Mutating a helical minibinder against a DUF1232 protein

The target was a DUF1232 domain-containing protein from Eubacteriales, and the sequence used may represent one domain of it. Its site combined nonpolar and charged side chains from several helices with a proline-rich loop and the C-terminal tail.

Target sequence: MNGNYANCYSETSFWDKIRQEGKMAGETLCQKAFVLYYILERENLPESVKGEITEALGYFISPDDVIPDFVPAVGYTDDMDKIMEALKNVAEYVDEEVNQKASEMMHKVFPT

Starting minibinder, 90 residues: SLFPSPRRMQALRELRTGYYLIRGMYKKGFLSDEQARRSMIAVIHRVLRRMRDYLSRRERREAERVLERVRRAGSIEEALRIYRDFLRRQ

Structure prediction before any mutation:
């Protein structure tokens, strides 16, 4: 688990990947990350679901100075794939409330 | 009528996203004190490093001071306040 986390955060951030792929992909990725986060607010989540979500979000917030030098340098180009894979695996926990909360949070992150 | 450049907007989005994710995950118990502090430092440092050539000397010094204050904060709640206040000045 921690090895995948460390491998994804060598030099490249989620934002660099978005610039590489296009201007609007960053908003979509952030919104999907908040959907995962608001699933964590739900009661009675299985531990496997919590683990999958926290691992995916970990690629987003991994500390660069915590990634050990012995871990091979790996770009952060996989952030979209990690977020989308987690969403597919936990799709049954997405509902209108979660989507609404994620949408509202996007106004705080993208104030324009 | 001044808008931040696309690079500055991207930096602000990353900083804000990081703030809300770290705060939320910490409050839910998914991050230890050490992990939350390290994550705040990492997000700010990563943005500062990538933006180095696009920030003024004053902006760089302010970001460095924010990092040091987060490192030395006596509680995670204080560190989160320092980070939030940094965002509000941007």
């Amino acid at each position: 688990m921690n090895g995948n986390y460390a491998n994804c955060y060598s030099e490249t951030s989620f934002w660099d990947k978005i610039r590489q792929e296009g201007k609007m992909a960053g908003e979509t990725l952030c919104q999907k990350a908040f959907v995962l986060y608001y699933i964590l607010e739900r009661e009675n989540l299985p531990e496997s679901v919590k683990g999958e979500i926290t691992e995916a979000l970990g690629y987003f917030i991994s500390p660069d100075d915590v990634i050990p030098d012995f871990v091979p340098a790996v770009g952060y180009t996989d952030d979209m794939d990690k977020i989308m894979e987690a969403l597919k695996n936990v799709a049954e926990y997405v509902d209108e409330e979660v989507n609404q909360k994620a949408s509202e949070m996007m106004h705080k992150v993208f104030p324009t | 009528s001044l808008f931040p450049s696309p690079r500055r907007m991207q930096a602000l989005r990353e900083l804000r996203t990081g703030y809300y994710l770290i705060r939320g995950m910490y409050k839910k118990g998914f991050l230890s004190d050490e992990q939350a502090r390290r994550s705040m430092i990492a997000v700010i440092h990563r943005v500062l490093r990538r933006m180095r050539d696009y920030l003024s000397r004053r902006e760089r010094r302010e970001a460095e001071r924010v990092l040091e204050r987060v490192r030395r904060a006596g509680s995670i709640e204080e560190a989160l306040r320092i980070y939030r206040d940094f965002l509000r000045r941007q």

All structures and effects on binding described here were computed predictions, and none was measured. Each candidate was made from the best design so far, the incumbent, and compared with it.

The first candidate, R13Y+E14M, was predicted to be advantageous. The starting binder could not be placed reliably on the target, but its first helix now found a defined position. Tyr13 lay against target Lys23, Gly26, Glu27, Cys30 and Phe110 and hydrogen-bonded to Glu27, while Met14 met target Phe60 and Tyr76. Replacing two charged side chains probably suited this partly nonpolar surface, although neither mutation could be credited separately. Both were carried forward.

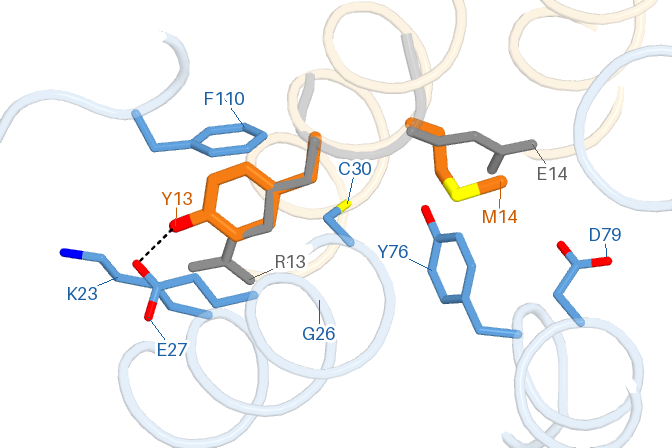
R13Y+E14M, with the old binder laid onto the new pose, showing old side chains in gray, new ones in orange and target residues, including Glu27, Cys30, Tyr76 and Phe110, in blue. Each close-up shows one of several predicted models, with close polar atoms joined by dashes; the text follows the consensus of the predictions, so the two can differ.

With R7M+R16Y+F30E, predicted affinity fell, and the candidate was discarded. In the incumbent, Arg16 had hydrogen-bonded to the backbone of target Val109, the loop residue Phe30 had rested on target Leu40, and Arg7 had lacked a steady partner. The candidate had no dependable binding mode. A carboxylate beside a leucine was one plausible cost, but the three effects could not be separated.

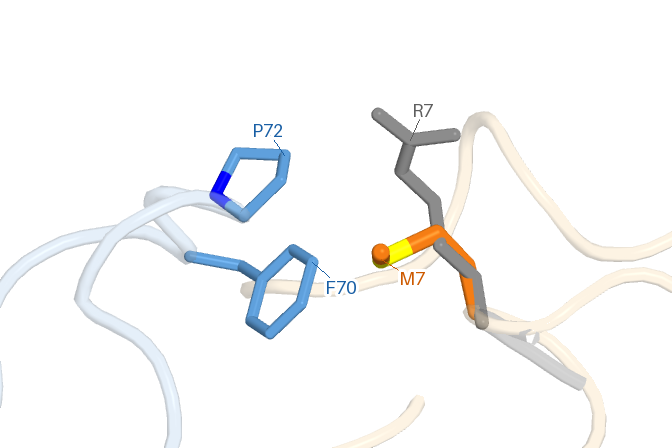
R7M, laid onto the earlier design's pose, with target Phe70 and Pro72.

L21V+R50M+M51L was predicted to be damaging and was dropped. Leu21, in the first helix, had occupied a hydrophobic patch formed by target Phe34, Tyr37, Leu57, Phe60 and Ile61. In the second helix, Arg50 had only grazed the target and Met51 had made no lasting contact. Because valine is shorter than leucine and less favorable in helices, L21V was the likeliest reason that the candidate no longer docked convincingly.

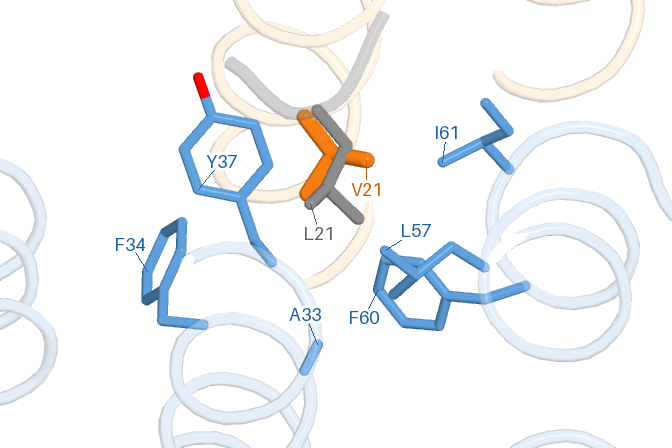
L21V among target Phe34, Tyr37, Leu57, Phe60 and Ile61.

The combination F30I+S39Y+R50Q left predicted affinity about the same. Ser39, in the second helix, had only brushed target Ile61 and Ser62, whereas tyrosine covered both and reached target Gly58. Against that, Ile30 made only glancing contact with target Leu40 and Thr54, and Gln50 found no regular partner. Gains and losses may have cancelled, and the incumbent stayed.

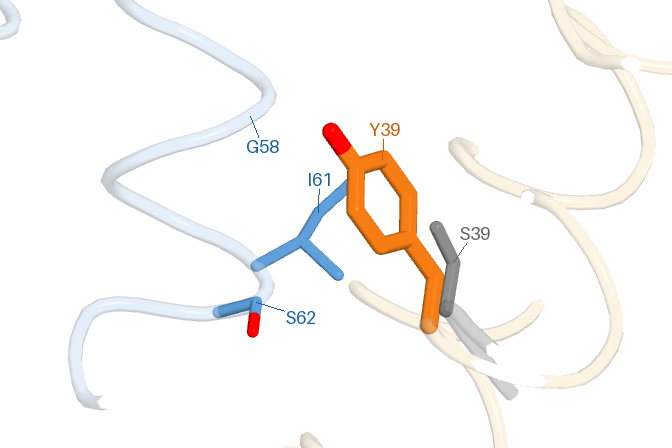
S39Y beside target Gly58, Ile61 and Ser62.

For R8S+T17V+F30Y, predicted affinity rose. Thr17, in the first helix, had faced target Cys30, Phe34 and Phe60. Valine, similar in shape but with a methyl in place of the hydroxyl, met target Cys30, Phe34 and Phe110, and probably matched these nonpolar neighbors better. Tyr30 kept the contact with target Leu40 and added Thr54, while position 8 remained outside the interface. The binder also shifted, losing the hydrogen bonds from Tyr13 and Arg16 and gaining one from Gln10 to target Asp79, so no single cause could be assigned. This candidate became the incumbent.

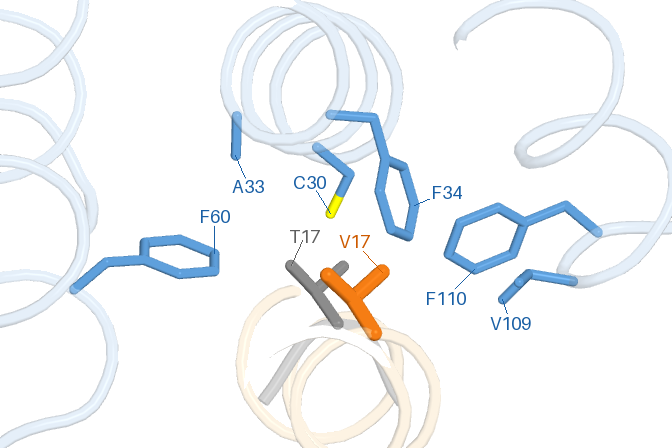
T17V with target Cys30, Phe34, Phe60 and Phe110.

L21V+A42I was predicted to be severely damaging and was rejected. Leu21 had been seated against target Phe34, Tyr37 and Phe60, and Ala42, in the second helix, against target Pro63. Once again a candidate with Val21 could not be positioned reliably. This strengthened the case for leucine, although the bulkier Ile42 might also have crowded the proline.

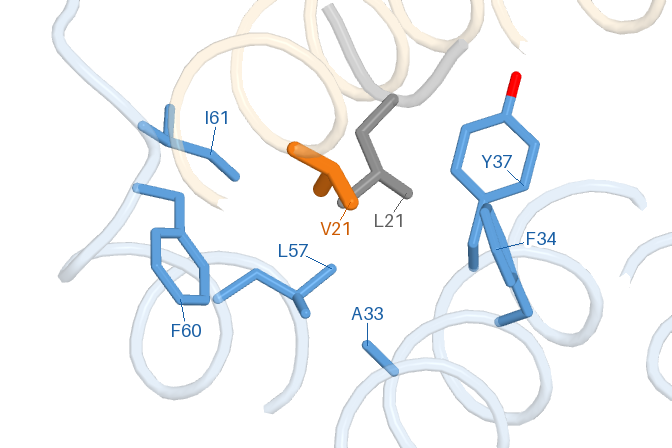
L21V with target Ala33, Phe34, Tyr37 and Phe60.

The single mutation G18Q raised predicted affinity. Gly18, in the first helix, had offered the target no steady contact, whereas glutamine lay against target Phe60 and hydrogen-bonded to its backbone. Glutamine also favors a helix more than glycine does, which may have helped. As the binder settled into a new position, Met14 gained target Tyr76 and Gln10 lost its bond to target Asp79. The mutation was kept.

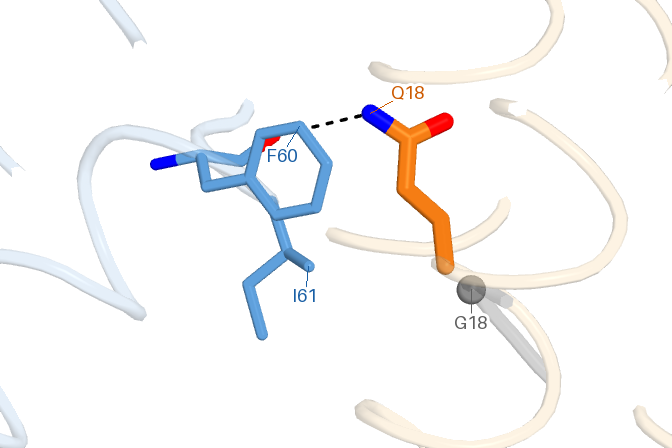
G18Q beside target Phe60 and Ile61.

A42G was predicted to be tolerated, with no clear gain, so alanine was retained. Removing the methyl group left only a light touch on target Pro63. That contact apparently contributed little, or its weakening was offset by small adjustments elsewhere, such as Val17 reaching target Val109.

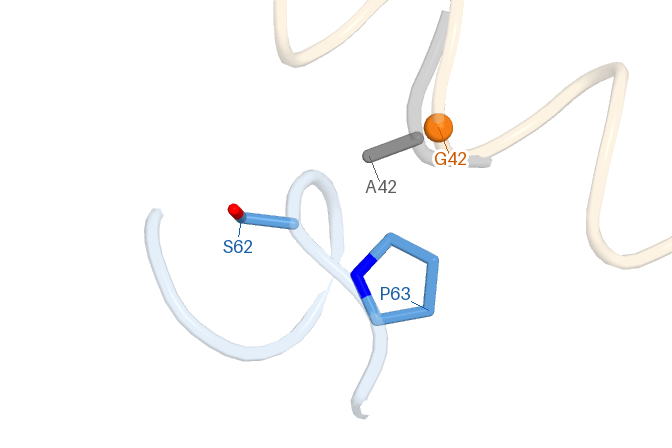
A42G next to target Ser62 and Pro63.

Q18V+S39M lowered predicted affinity and was not adopted. Gln18 and Ser39 had hydrogen-bonded to the backbone of target Phe60 and Ile61, respectively. Both replacements touched target Ile61, and Met39 also reached target Pro63, but neither side chain could supply those bonds. The result suggested that even a hydrophobic stretch of target can need polar partners for its exposed backbone.

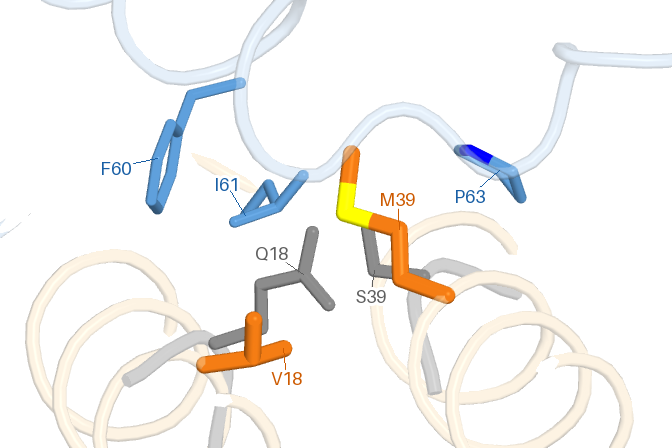
Q18V+S39M with target Phe60, Ile61 and Pro63.

On its own, M14F was predicted to be damaging, and the incumbent stood. Met14 had fitted among target Gly26, Leu29, Cys30, Phe60 and Tyr76, yet phenylalanine held no consistent contact at all. Hydrophobicity alone was evidently insufficient: a flexible, unbranched chain could probably enter a space that a rigid ring could not.

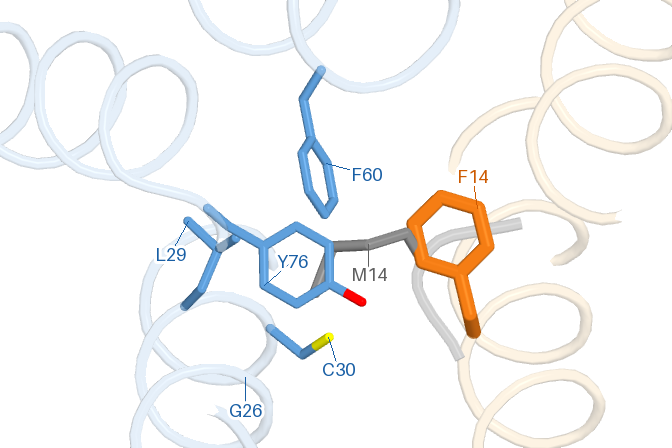
M14F with target Gly26, Leu29, Cys30, Phe60 and Tyr76.

When M14I+Y30M was tried, predicted affinity fell. Ile14 retained target Phe60 and Tyr76 but did not reach target Gly26, Leu29 or Cys30. Met30 touched target Leu40 and Thr54 as tyrosine had, although nearby Lys28 of the binder lost target Glu41. The shorter, branched residue at position 14 was the more likely cause, and neither mutation was kept.

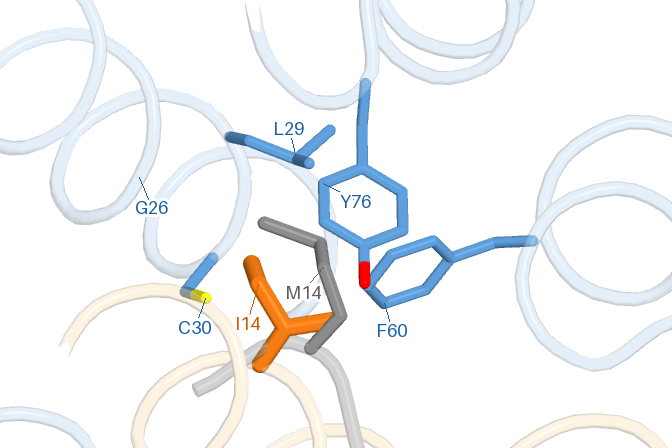
M14I with target Gly26, Leu29, Cys30, Phe60 and Tyr76.

The pair R16A+Y54I was predicted to be damaging and was set aside. Alanine gave up the contact that Arg16 had made with target Val109, and binder Ala42 parted from target Pro63. Position 16 may have needed a longer side chain. Position 54, in the second helix, had no steady target contact with either residue, though an effect on the binder's own fold remained possible.

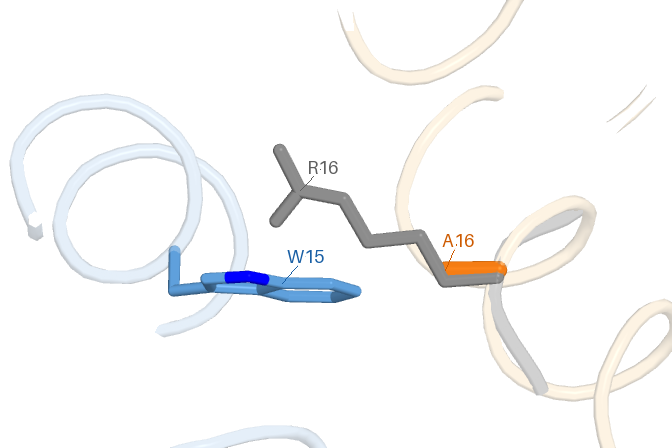
R16A, with the old binder laid onto the new pose and target Trp15 drawn.

With L21D+R50K, predicted affinity fell steeply, leaving the incumbent in place. No credible complex emerged. Aspartate would have brought a charge into the space that Leu21 filled among target Phe34, Tyr37, Phe60 and Ile61, where shedding its water would be costly. That was the more probable explanation, although Arg50 had also touched target Ile67 and hydrogen-bonded to the backbone of target Gly75.

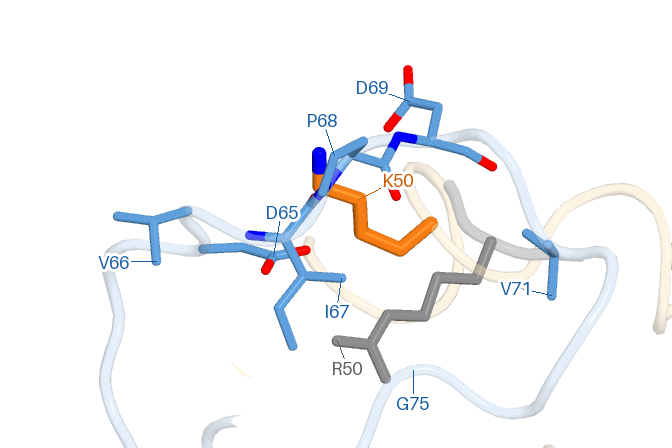
R50K, laid onto the earlier design's pose, with target Ile67, Pro68, Asp69 and Gly75.

Y13R+R16E was predicted to be advantageous. By this stage Tyr13 touched only target Phe110. The restored arginine extended along target Val109, Phe110 and Pro111 and hydrogen-bonded to the backbone of Val109, while Glu16 preserved the contact that Arg16 had made with that valine. Binder Tyr20 also gained a hydrogen bond to target Lys108. The earlier shifts had perhaps changed what position 13 required, making the original residue useful against the target's tail. Both mutations entered the incumbent.

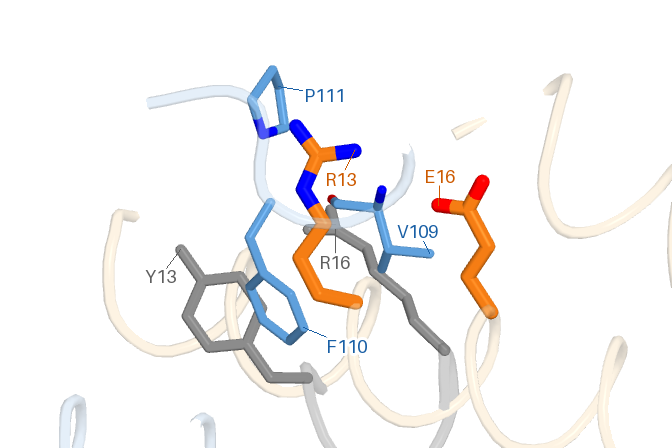
Y13R+R16E against target Val109, Phe110 and Pro111.

R13N+L31V brought a large fall in predicted affinity and was discarded. Asn13 still touched target Val109 and Phe110 but lost the backbone hydrogen bond and target Pro111. In the binder's loop, Val31 fell short of target Ile61, which leucine had reached, and Tyr30 lost target Lys50. Both mutations shortened a contacting side chain, and either could have accounted for much of the loss.

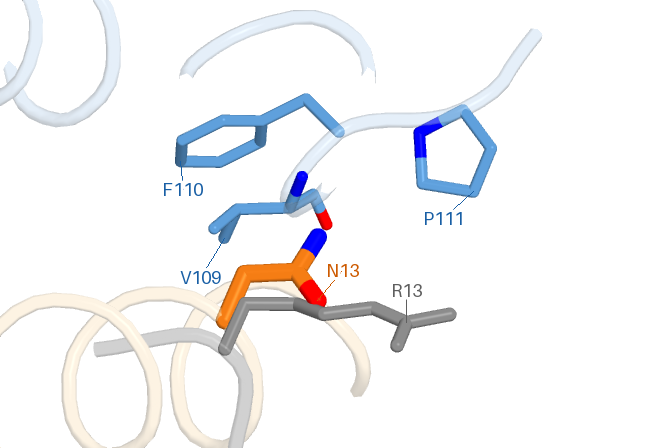
R13N against target Val109, Phe110 and Pro111.

The candidate Q10S+Y30F+R50M was predicted to be tolerated but did not displace the incumbent. Ser10 only skimmed target Lys23, on which glutamine had rested, and Phe30 kept target Leu40 and Thr54 while losing Lys50. Met50 exchanged the arginine's contact with target Pro68 for Ile67, Pro72 and Tyr76. New nonpolar packing may have balanced the small losses.

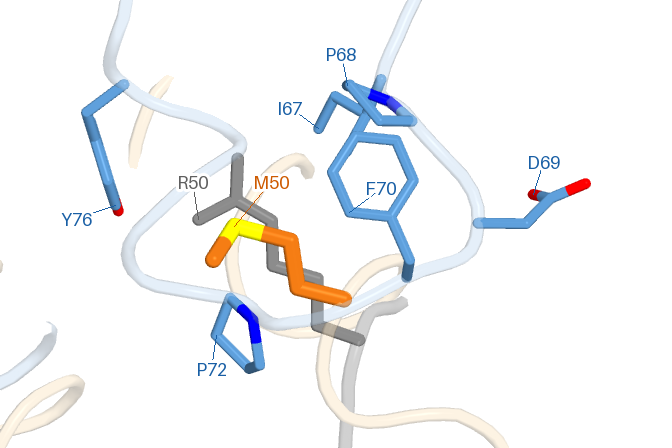
R50M with target Ile67, Pro68, Pro72 and Tyr76.

V17F+V43F was predicted to be strongly damaging and was rejected. Val17 had nestled among target Cys30, Phe34, Val109 and Phe110, and Val43, in the second helix, against target Ile61 and Pro63. With both enlarged, the binder had no well-defined placement. One or both rings probably overfilled spaces that valine already fitted.

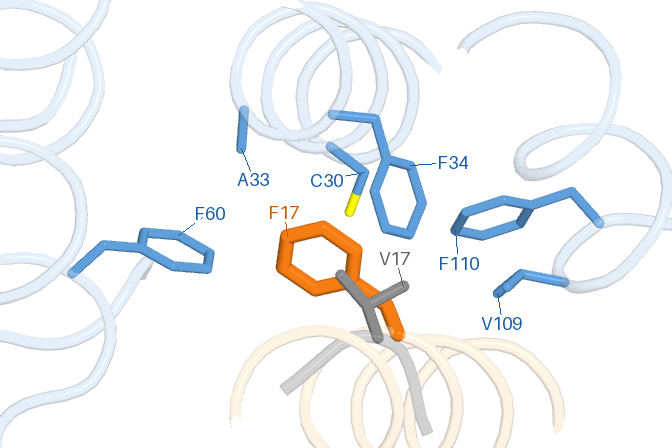
V17F among target Cys30, Phe34, Val109 and Phe110.

After A11L+E16N, predicted affinity fell sharply, and neither mutation was kept. Leu11, in the first helix, reached target Tyr76, whereas alanine had had no steady partner. However, Asn16 scarcely met target Val109, Arg13 lost its packing on target Val109 and Pro111, and Tyr20 lost its hydrogen bond to target Lys108. Gains elsewhere, including a salt bridge from Lys28 to target Glu41, apparently could not compensate for the looser fit along the tail.

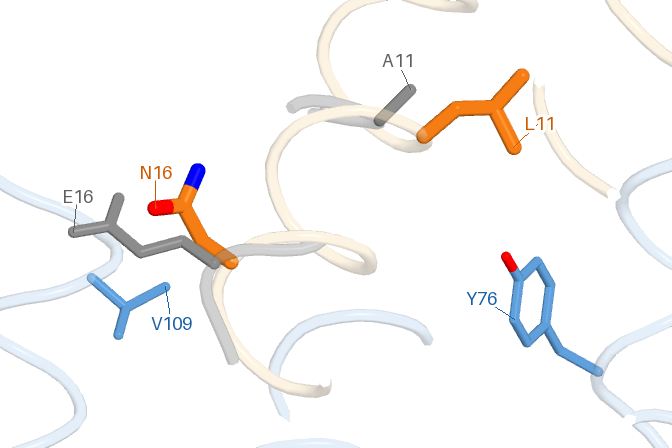
A11L+E16N with target Tyr76 and Val109.

The best design overall was the incumbent produced by Y13R+R16E. Because position 13 had returned to arginine, it differed from the start by R8S+E14M+R16E+T17V+G18Q+F30Y. Its predicted binding was far better than that of the starting design, and its interface was modelled with confidence.

Final sequence: SLFPSPRSMQALRMLEVQYYLIRGMYKKGYLSDEQARRSMIAVIHRVLRRMRDYLSRRERREAERVLERVRRAGSIEEALRIYRDFLRRQ

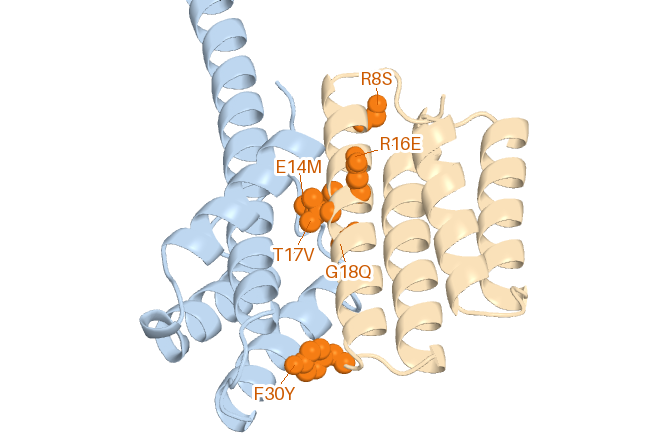
The whole final complex, with the target in pale blue, the binder in pale orange and side chains that differ from the start as orange spheres.

Taken together, the predictions favored a first helix carrying nonpolar side chains of closely matched size: flexible Met14 against target Cys30 and Phe60, compact Val17 between target Phe34 and Phe110, and Leu21 among target Phe34, Tyr37, Phe60 and Ile61. Binder Tyr30, Leu31 and Val43 extended this surface. Around it, they favored polar side chains able to reach the target's backbone, with Gln18 bonding to target Phe60, Ser39 to target Ile61 and Arg13 to target Val109, along with a residue at position 16 long enough to lie on that valine. Only the preferences for glutamine over glycine at 18 and methionine over phenylalanine at 14 were isolated by single mutations.

Binder positions 30, 39, 42 and 50 accepted some substitutions. The changes to avoid, mostly inferred from combined mutations, were a ring or a branched residue at 14, extra bulk at 17 or 43, a shorter or charged residue at 21, short side chains at 13, 16 or 31, and nonpolar replacements that gave up hydrogen bonds to the target's backbone.